The binder covers a surface of loops and strands, with a helix at one edge, on the dihydroxy-acid/6-phosphogluconate dehydratase C-terminal domain-containing protein from Asticcacaulis. This surface mixes nonpolar, polar and charged side chains, and the 63-residue minibinder lays two helices across it. All outcomes and contacts here are predicted from computed models of the complex, not measured.

Target sequence: MNAQTRIIDPAAFSSSNFVILHGSLSPEGCVMTGGGFERDPHEARTRVFAMESDAIAGIEQGRVAHGEAIVIAAADDAEMSAIFAAIETAGLRDIALISNGRFAPSSNGIVIGHVGKAIRYVQNFDTLTIDIKNRRIDIDADIVARRNDAPRETKVKNGFAPMGKYAALMAEAAAAEASSY

Starting binder: NPKEKEKKQLKRDIKVVRRILKSYRKELKKKGLPPKERKSLQSDINMFENILRILEEKLEALS

Here is the predicted structure of the unmutated complex.
Amino acid sequence: MNAQTRIIDPAAFSSSNFVILHGSLSPEGCVMTGGGFERDPHEARTRVFAMESDAIAGIEQGRVAHGEAIVIAAADDAEMSAIFAAIETAGLRDIALISNGRFAPSSNGIVIGHVGKAIRYVQNFDTLTIDIKNRRIDIDADIVARRNDAPRETKVKNGFAPMGKYAALMAEAAAAEASSY
Amino acid sequence: NPKEKEKKQLKRDIKVVRRILKSYRKELKKKGLPPKERKSLQSDINMFENILRILEEKLEALS
């Protein structure tokens, strides 16, 4: 419906363009902007990408379907804008971009940001349930179990882990698929 | 009670927004932040400060 209203002037901003969600994907709370989906609650299958260029390639190659959620652990505003341009060019509807990076609410599309540590354990083809009316975002995966099964976390001395647990899992999955061919 | 549920939800929302602002303000204090990134970060802070003000006003109106 027409509940999606973008803020052009920050002084005119309203809470109808901004929803805070809690749930198994984001126990501490995350921020959703960009209006809502065709249905509420919305079920979104996840498509996980390591970085902006991977997501754009996936969109262009038809690997993202209507209503799915694109998950990138950290994407900034410029990267989000580029991905939404690709979504628009591909004619995809009801796509959410899920990230833990810094973002500003914008009119480019549906963003769910500041998700927290759970984003590290999202895998391709998980199912998210995004329930705007009840202010929830839940995932069908057992995040606690995935965290417990992952290698033990260690502090990152330089503030960035080049092969963090999520990135390492994705690299191993890609390598396994390549060698099976 | 609908009014008490709304108050509780606003308090939760405020907590989330304050958490985000605290993180952004900490980043803003780092030395060596490029001018373009500093301007962008300040713009994001201003937006979330406006959101926080709106939420706090709604909560006060319910008290």

Each mutant is made from, and compared with, the parent sequence, meaning the best design so far. Residues belong to the binder unless marked as the target's.

## Mutant 1: I20Y

Problem: What happens when I20Y puts an aromatic ring on helix 1?

Solution: The mutant is expected to be a far weaker binder. I20 rests against target H114, whereas the tyrosine version cannot be placed reliably on the target. The ring may be too bulky for this spot. I20 stays.

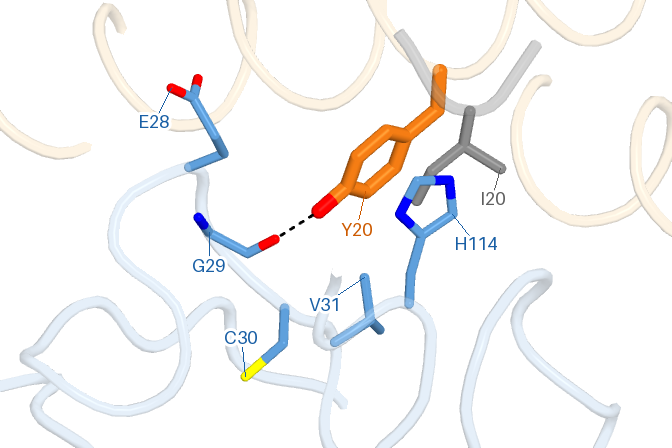
I20Y, with the old side chain in gray, the new one in orange, and target E28, G29, C30, V31 and H114 in blue. Throughout, dashed lines are the polar contacts of just the one model drawn; some don't hold up in repeat predictions, and the text doesn't count them.

## Mutant 2: R19H

Problem: R19H trades a long, positive side chain on helix 1 for a compact ring. How does it fare?

Solution: The edit is expected to hurt and is dropped. R19 lies against target E28 and hydrogen-bonds to the backbone of target E28 and G29, while histidine finds no lasting partner. The binder also shifts, and M47 leaves target P105, so the cost may extend beyond position 19.

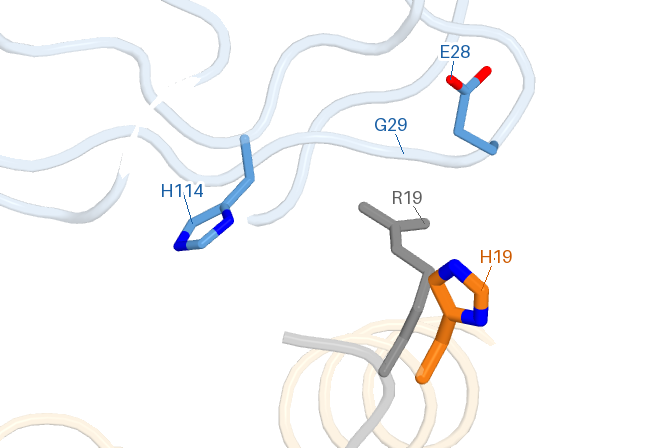
R19H beside target E28, G29 and H114.

## Mutant 3: I54L

Problem: Does moving a side-chain branch on helix 2, through I54L, matter?

Solution: Predicted binding is about the same. I54 sits against target F13, and leucine only grazes target S15, suggesting that the original contact contributes little. The parent sequence stands.

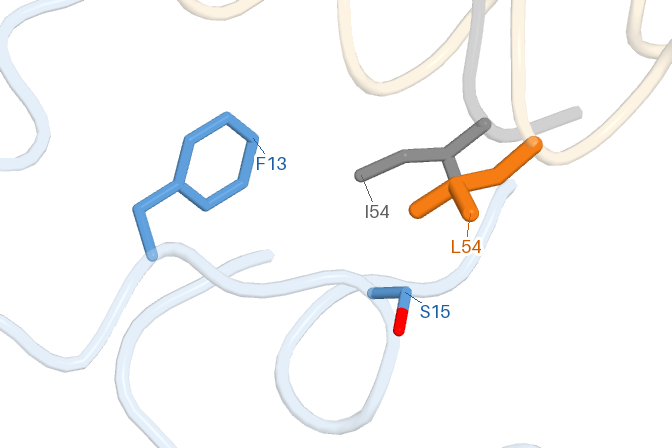
I54L with target F13 and S15.

## Mutant 4: Y24Q

Problem: Y24Q replaces a ring on helix 1 with a flexible amide. What follows?

Solution: Little change is expected, and Y24 stays. Tyrosine lies against target H114 and hydrogen-bonds to both it and the backbone of target F103. Glutamine merely brushes that histidine. However, the binder moves and E27 gains a salt bridge to target R102, which may offset the loss.

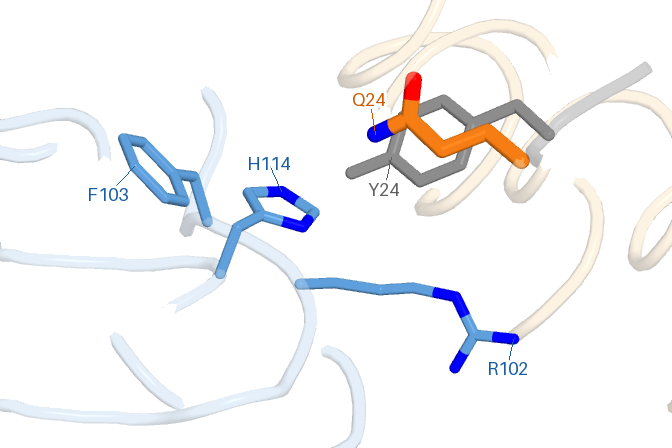
Y24Q near target R102, F103 and H114.

## Mutant 5: Q9R

Problem: What does Q9R do by adding positive charge early in helix 1?

Solution: It is expected to help, and this mutant becomes the parent sequence. Both side chains lie against target R135, although arginine brings a like charge close. As the binder shifts, D13 loses its salt bridge to target R135 and M47 gains contact with target A104. The new placement may be favorable, but these contacts do not clearly explain the gain.

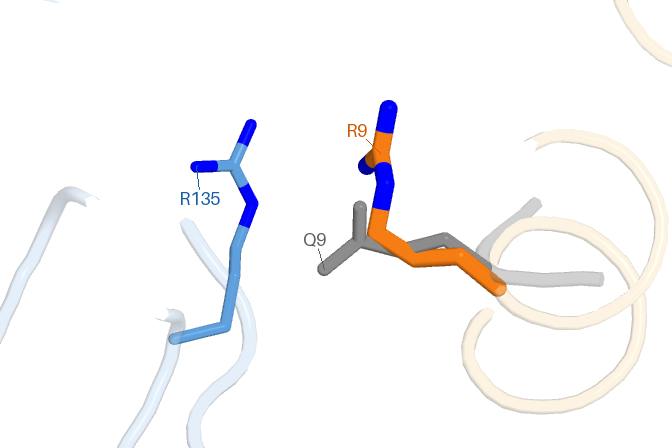
Q9R next to target R135.

## Mutant 6: M47F

Problem: M47F exchanges a flexible chain on helix 2 for a rigid ring. What is the effect?

Solution: The mutant is expected to bind about as well and is set aside. Methionine touches target A104 and P105, while phenylalanine reaches target I8, F13, F18 and P105. In the shifted complex, F48 meets target F18 and D44 moves away from target D77. Broader contact need not bring a predicted gain.

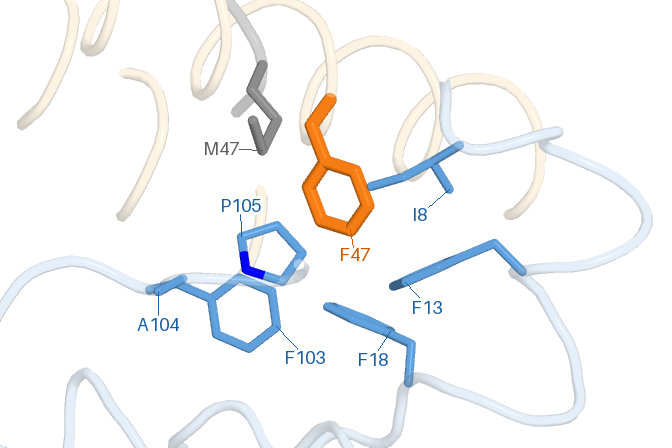
M47F among target I8, F13, F18, F103, A104 and P105.

## Mutant 7: Y24I

Problem: How does helix 1 respond to the branched, nonpolar side chain of Y24I?

Solution: A much weaker binder is expected, so Y24 remains. Isoleucine loses tyrosine's packing against target R102 and H114, along with its hydrogen bonds. The binder shifts, separating M47 from target A104 and D44 from target D77. Since glutamine is tolerated, this position may need a polar group or dislike branching near the backbone.

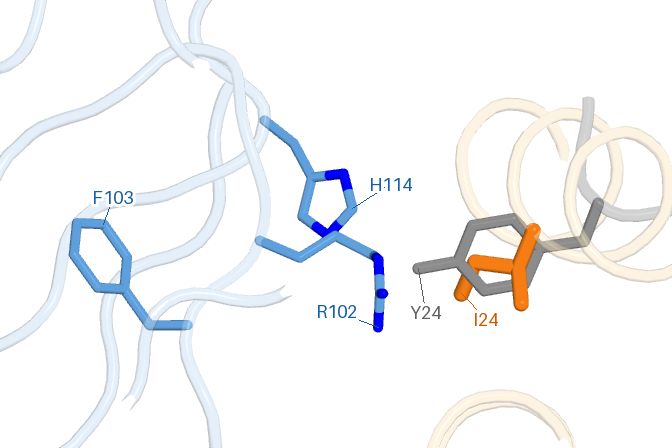
Y24I with target R102, F103 and H114.

## Mutant 8: E37T/M47Q

Problem: E37T/M47Q places two neutral, polar residues on helix 2. What results?

Solution: The pair is expected to be roughly neutral, and neither edit is kept. The salt bridge from E37 to target R102 dwindles to a glancing touch, and position 47 exchanges target A104 and P105 for target F13. The old contacts appear dispensable, although the edits could offset each other.

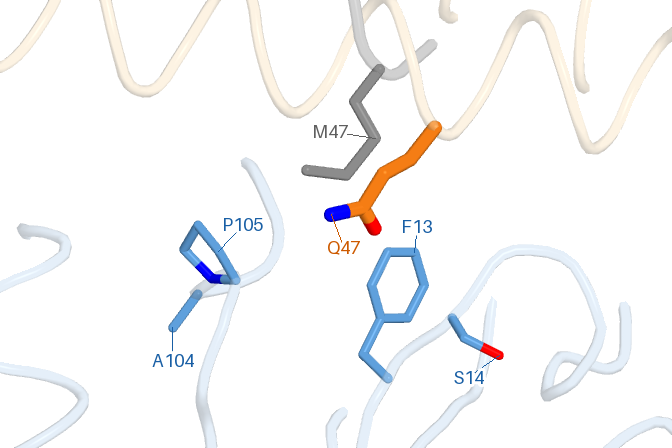
M47Q near target F13, S14, A104 and P105.

## Mutant 9: R19N

Problem: What comes of R19N, which puts a short amide on helix 1?

Solution: Expected binding hardly moves, and R19 stays. Asparagine gives up the hydrogen bonds to the backbone of target E28 and G29 without a stable replacement, and M47 leaves target A104. Losing those bonds therefore seems insufficient to explain the result for R19H.

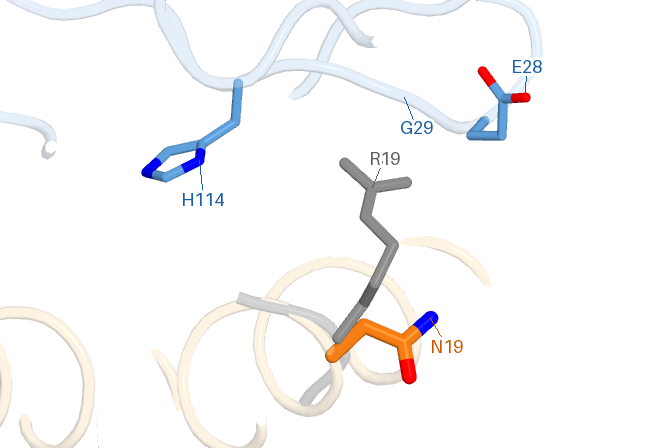
R19N beside target E28, G29 and H114.

## Mutant 10: I20L

Problem: I20L changes shape on helix 1 while preserving size. Does that make a difference?

Solution: The edit is expected to hurt and is discarded. Leucine still meets target H114, but the binder shifts and M47 loses target A104. Together with I20Y, this suggests that shape matters here beyond simple hydrophobicity.

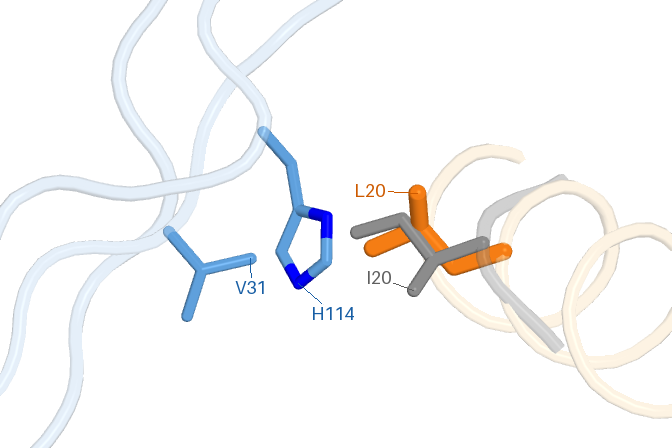
I20L with target V31 and H114, the old binder superimposed on the new pose.

## Mutant 11: R19M/S40D

Problem: R19M/S40D removes a positive charge from helix 1 and adds a negative one to helix 2. How does the pair do?

Solution: It is expected to hurt badly, leaving the parent sequence unchanged. Position 19 loses its hydrogen bonds to target E28 and G29, and position 40 loses its bond to target R102. Neither new residue holds a contact, even though aspartate could in principle pair with arginine. The damage cannot be assigned to either edit alone.

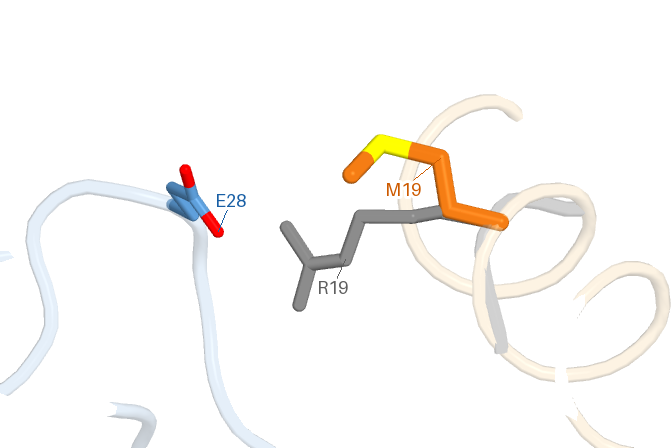
R19M near target E28, with the old binder overlaid on the new pose.

## Mutant 12: F48L

Problem: What happens when F48L makes a nonpolar residue on helix 2 smaller?

Solution: This mutant is expected to be a weaker binder, so F48 stays. Phenylalanine rests against target F103, whereas leucine makes no consistent contact and the binder moves. The ring probably supplies the reach and flat surface needed to meet its aromatic partner.

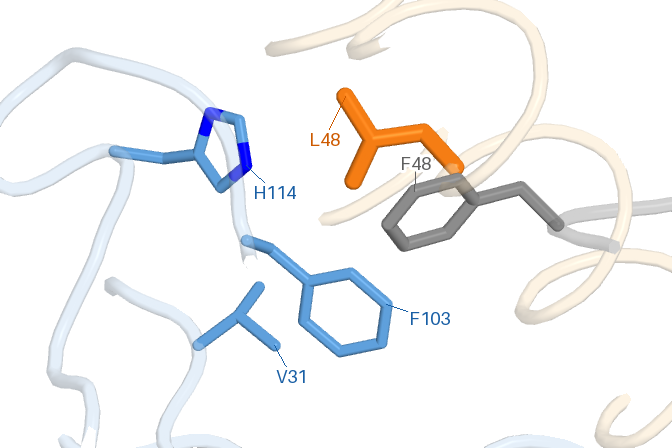
F48L with target V31, F103 and H114.

## Mutant 13: D44Q

Problem: D44Q turns an acid on helix 2 into a longer, neutral amide. What is the outcome?

Solution: A stronger binder is expected, and Q44 enters the parent sequence. Aspartate forms a salt bridge with target R102 but sits near the negative target D77. Glutamine lies against target R102 and F103 and hydrogen-bonds to the latter's backbone. Relief from repulsion and the new bond plausibly outweigh the losses, which include L41 against target R102 and M47 against target A104 as the binder resettles.

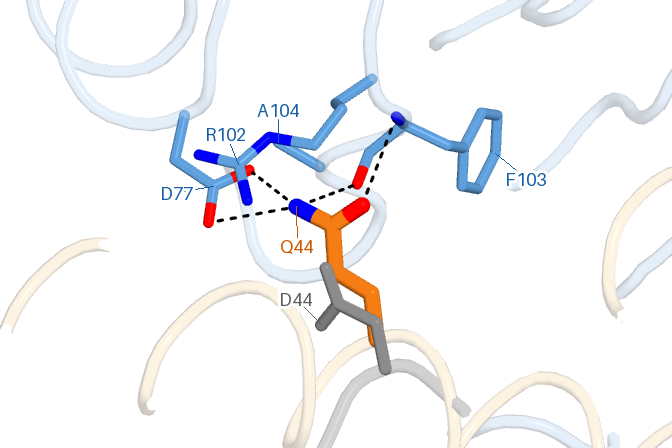
D44Q among target D77, R102, F103 and A104.

## Mutant 14: I20M/E27D

Problem: I20M/E27D lengthens one side chain on helix 1 and shortens another. What follows?

Solution: The combination is expected to hurt greatly and is dropped. Methionine keeps the contact with target H114 and adds target V31. D27 forms a salt bridge to target R102, which E27 only skims, and L41 returns to that arginine. These apparent gains do not explain the result. Earlier mutants cast suspicion on position 20, but neither edit is isolated.

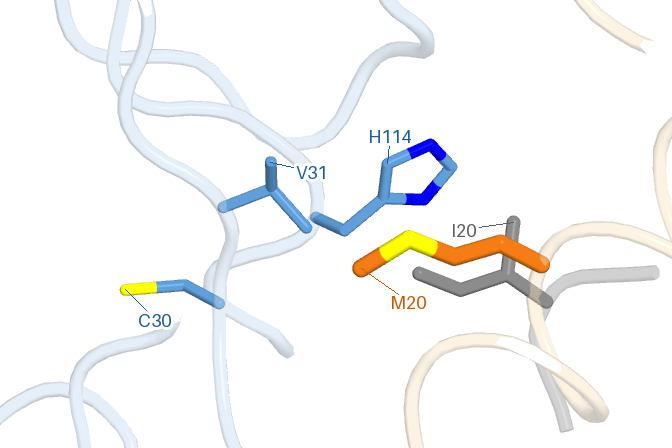
I20M beside target C30, V31 and H114.

## Mutant 15: Y24H

Problem: How does Y24H, a smaller polar ring on helix 1, compare?

Solution: No appreciable change is expected, and Y24 remains. Histidine makes only light contact with target R102 and H114, without tyrosine's hydrogen bonds. Like glutamine, it suggests that a polar residue can serve here without those particular bonds.

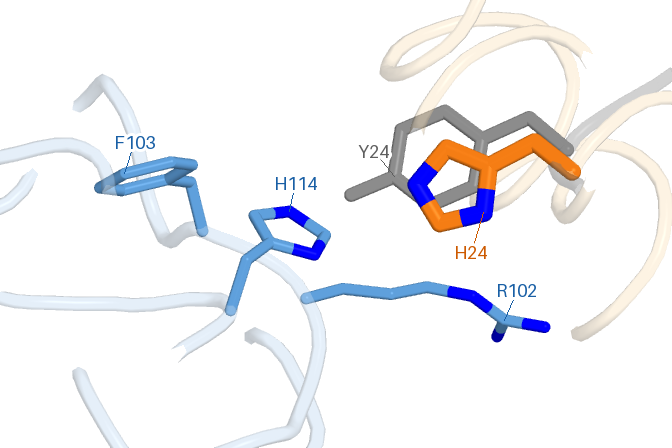
Y24H near target R102, F103 and H114.

## Mutant 16: R9K/R19Q

Problem: R9K/R19Q replaces two arginines on helix 1. What does that do?

Solution: The mutant is expected to be a weaker binder, and both arginines stay. Lysine still lies against target R135, while glutamine loses the hydrogen bonds to target E28 and G29. D13 regains its salt bridge to target R135 and L41 meets target R102, apparently without compensating. Either edit, or both, could be responsible.

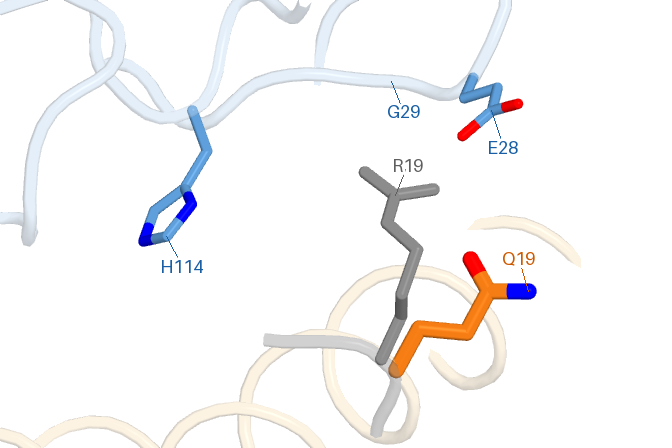
R19Q with target E28, G29 and H114.

## Mutant 17: D13E/M47F

Problem: D13E/M47F lengthens an acid on helix 1 and adds a ring to helix 2. How does it fare?

Solution: The pair is expected to help, and both edits join the parent sequence. E13 keeps aspartate's contact with target I20 and adds a salt bridge to target R135, probably through longer reach. F47 retains methionine's contacts with target F103 and P105 and adds target S14, S15 and T33. Elsewhere, S40 and L41 engage target R102, and F48 meets target H114. M47F alone is neutral in an earlier parent sequence, so the gain could reflect D13E, the pairing, or the presence of Q44.

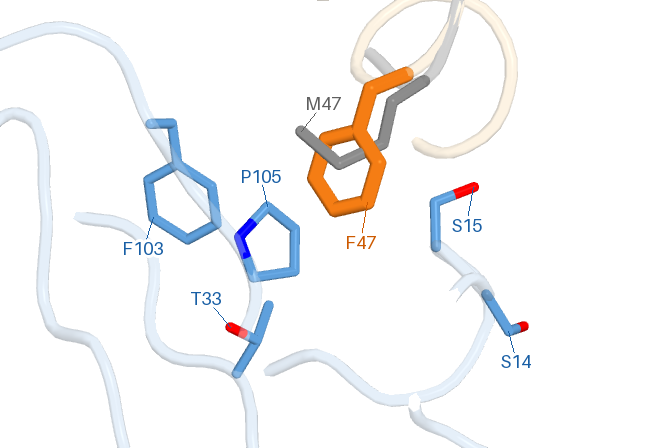
M47F among target S14, S15, T33, F103 and P105.

## Mutant 18: I51V

Problem: What is the effect of I51V, which trims one carbon from a side chain on helix 2?

Solution: The edit is expected to hurt, so I51 stays. Both residues touch target S15 and F18, so no lost partner accounts for the difference. Valine may simply fill the space less snugly.

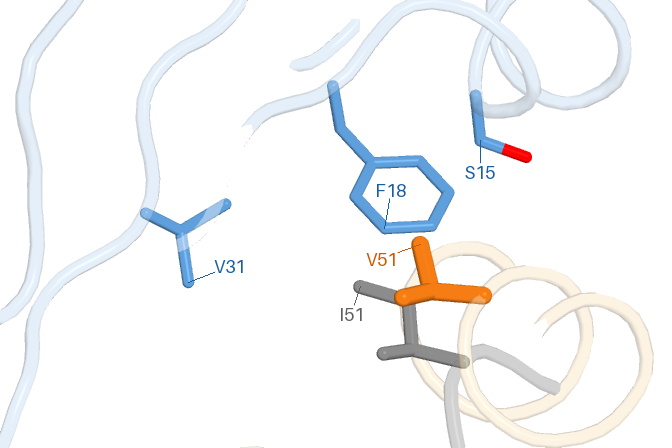
I51V beside target S15, F18 and V31.

## The final design and its interface

The best design is mutant 17, which carries Q9R/D13E/D44Q/M47F relative to the start. It is expected to be a far stronger binder than the starting design, and its interface is modeled with confidence.

Final binder: NPKEKEKKRLKREIKVVRRILKSYRKELKKKGLPPKERKSLQSQINFFENILRILEEKLEALS

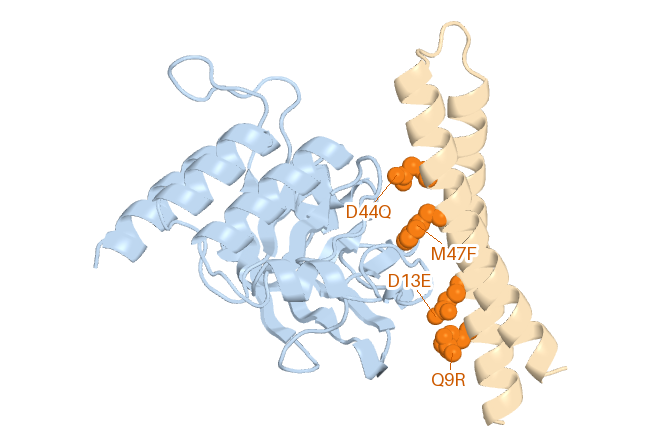
The whole final complex, with the target in pale blue, the binder in pale orange, and side chains that differ from the start as orange spheres.

The predictions favor closely fitted nonpolar side chains: isoleucine at 20 against target H114, phenylalanine at 48 against target V31, F103 and H114, and isoleucine at 51 against target S15 and F18. Even conservative replacements at these positions are expected to hurt. Positions 47 and 54 appear more forgiving.

Around these residues, the predictions favor neutral glutamine at 44, where it can bond to the backbone of target F103 without placing an acid beside target D77. Near target R135 they favor arginine at 9 and glutamate at 13, the latter tested only together with F47. Position 24 accepts tyrosine, glutamine or histidine, all of which carry polar groups. Arginine remains a sound choice at 19, beside the backbone of target E28 and G29, although asparagine is tolerated.

The predictions argue against reshaping position 20, shrinking 48 or 51, or placing isoleucine at 24 or histidine at 19. They also caution against choosing an edit just because it adds contacts or a salt bridge, since side-chain fit appears to matter more on this surface.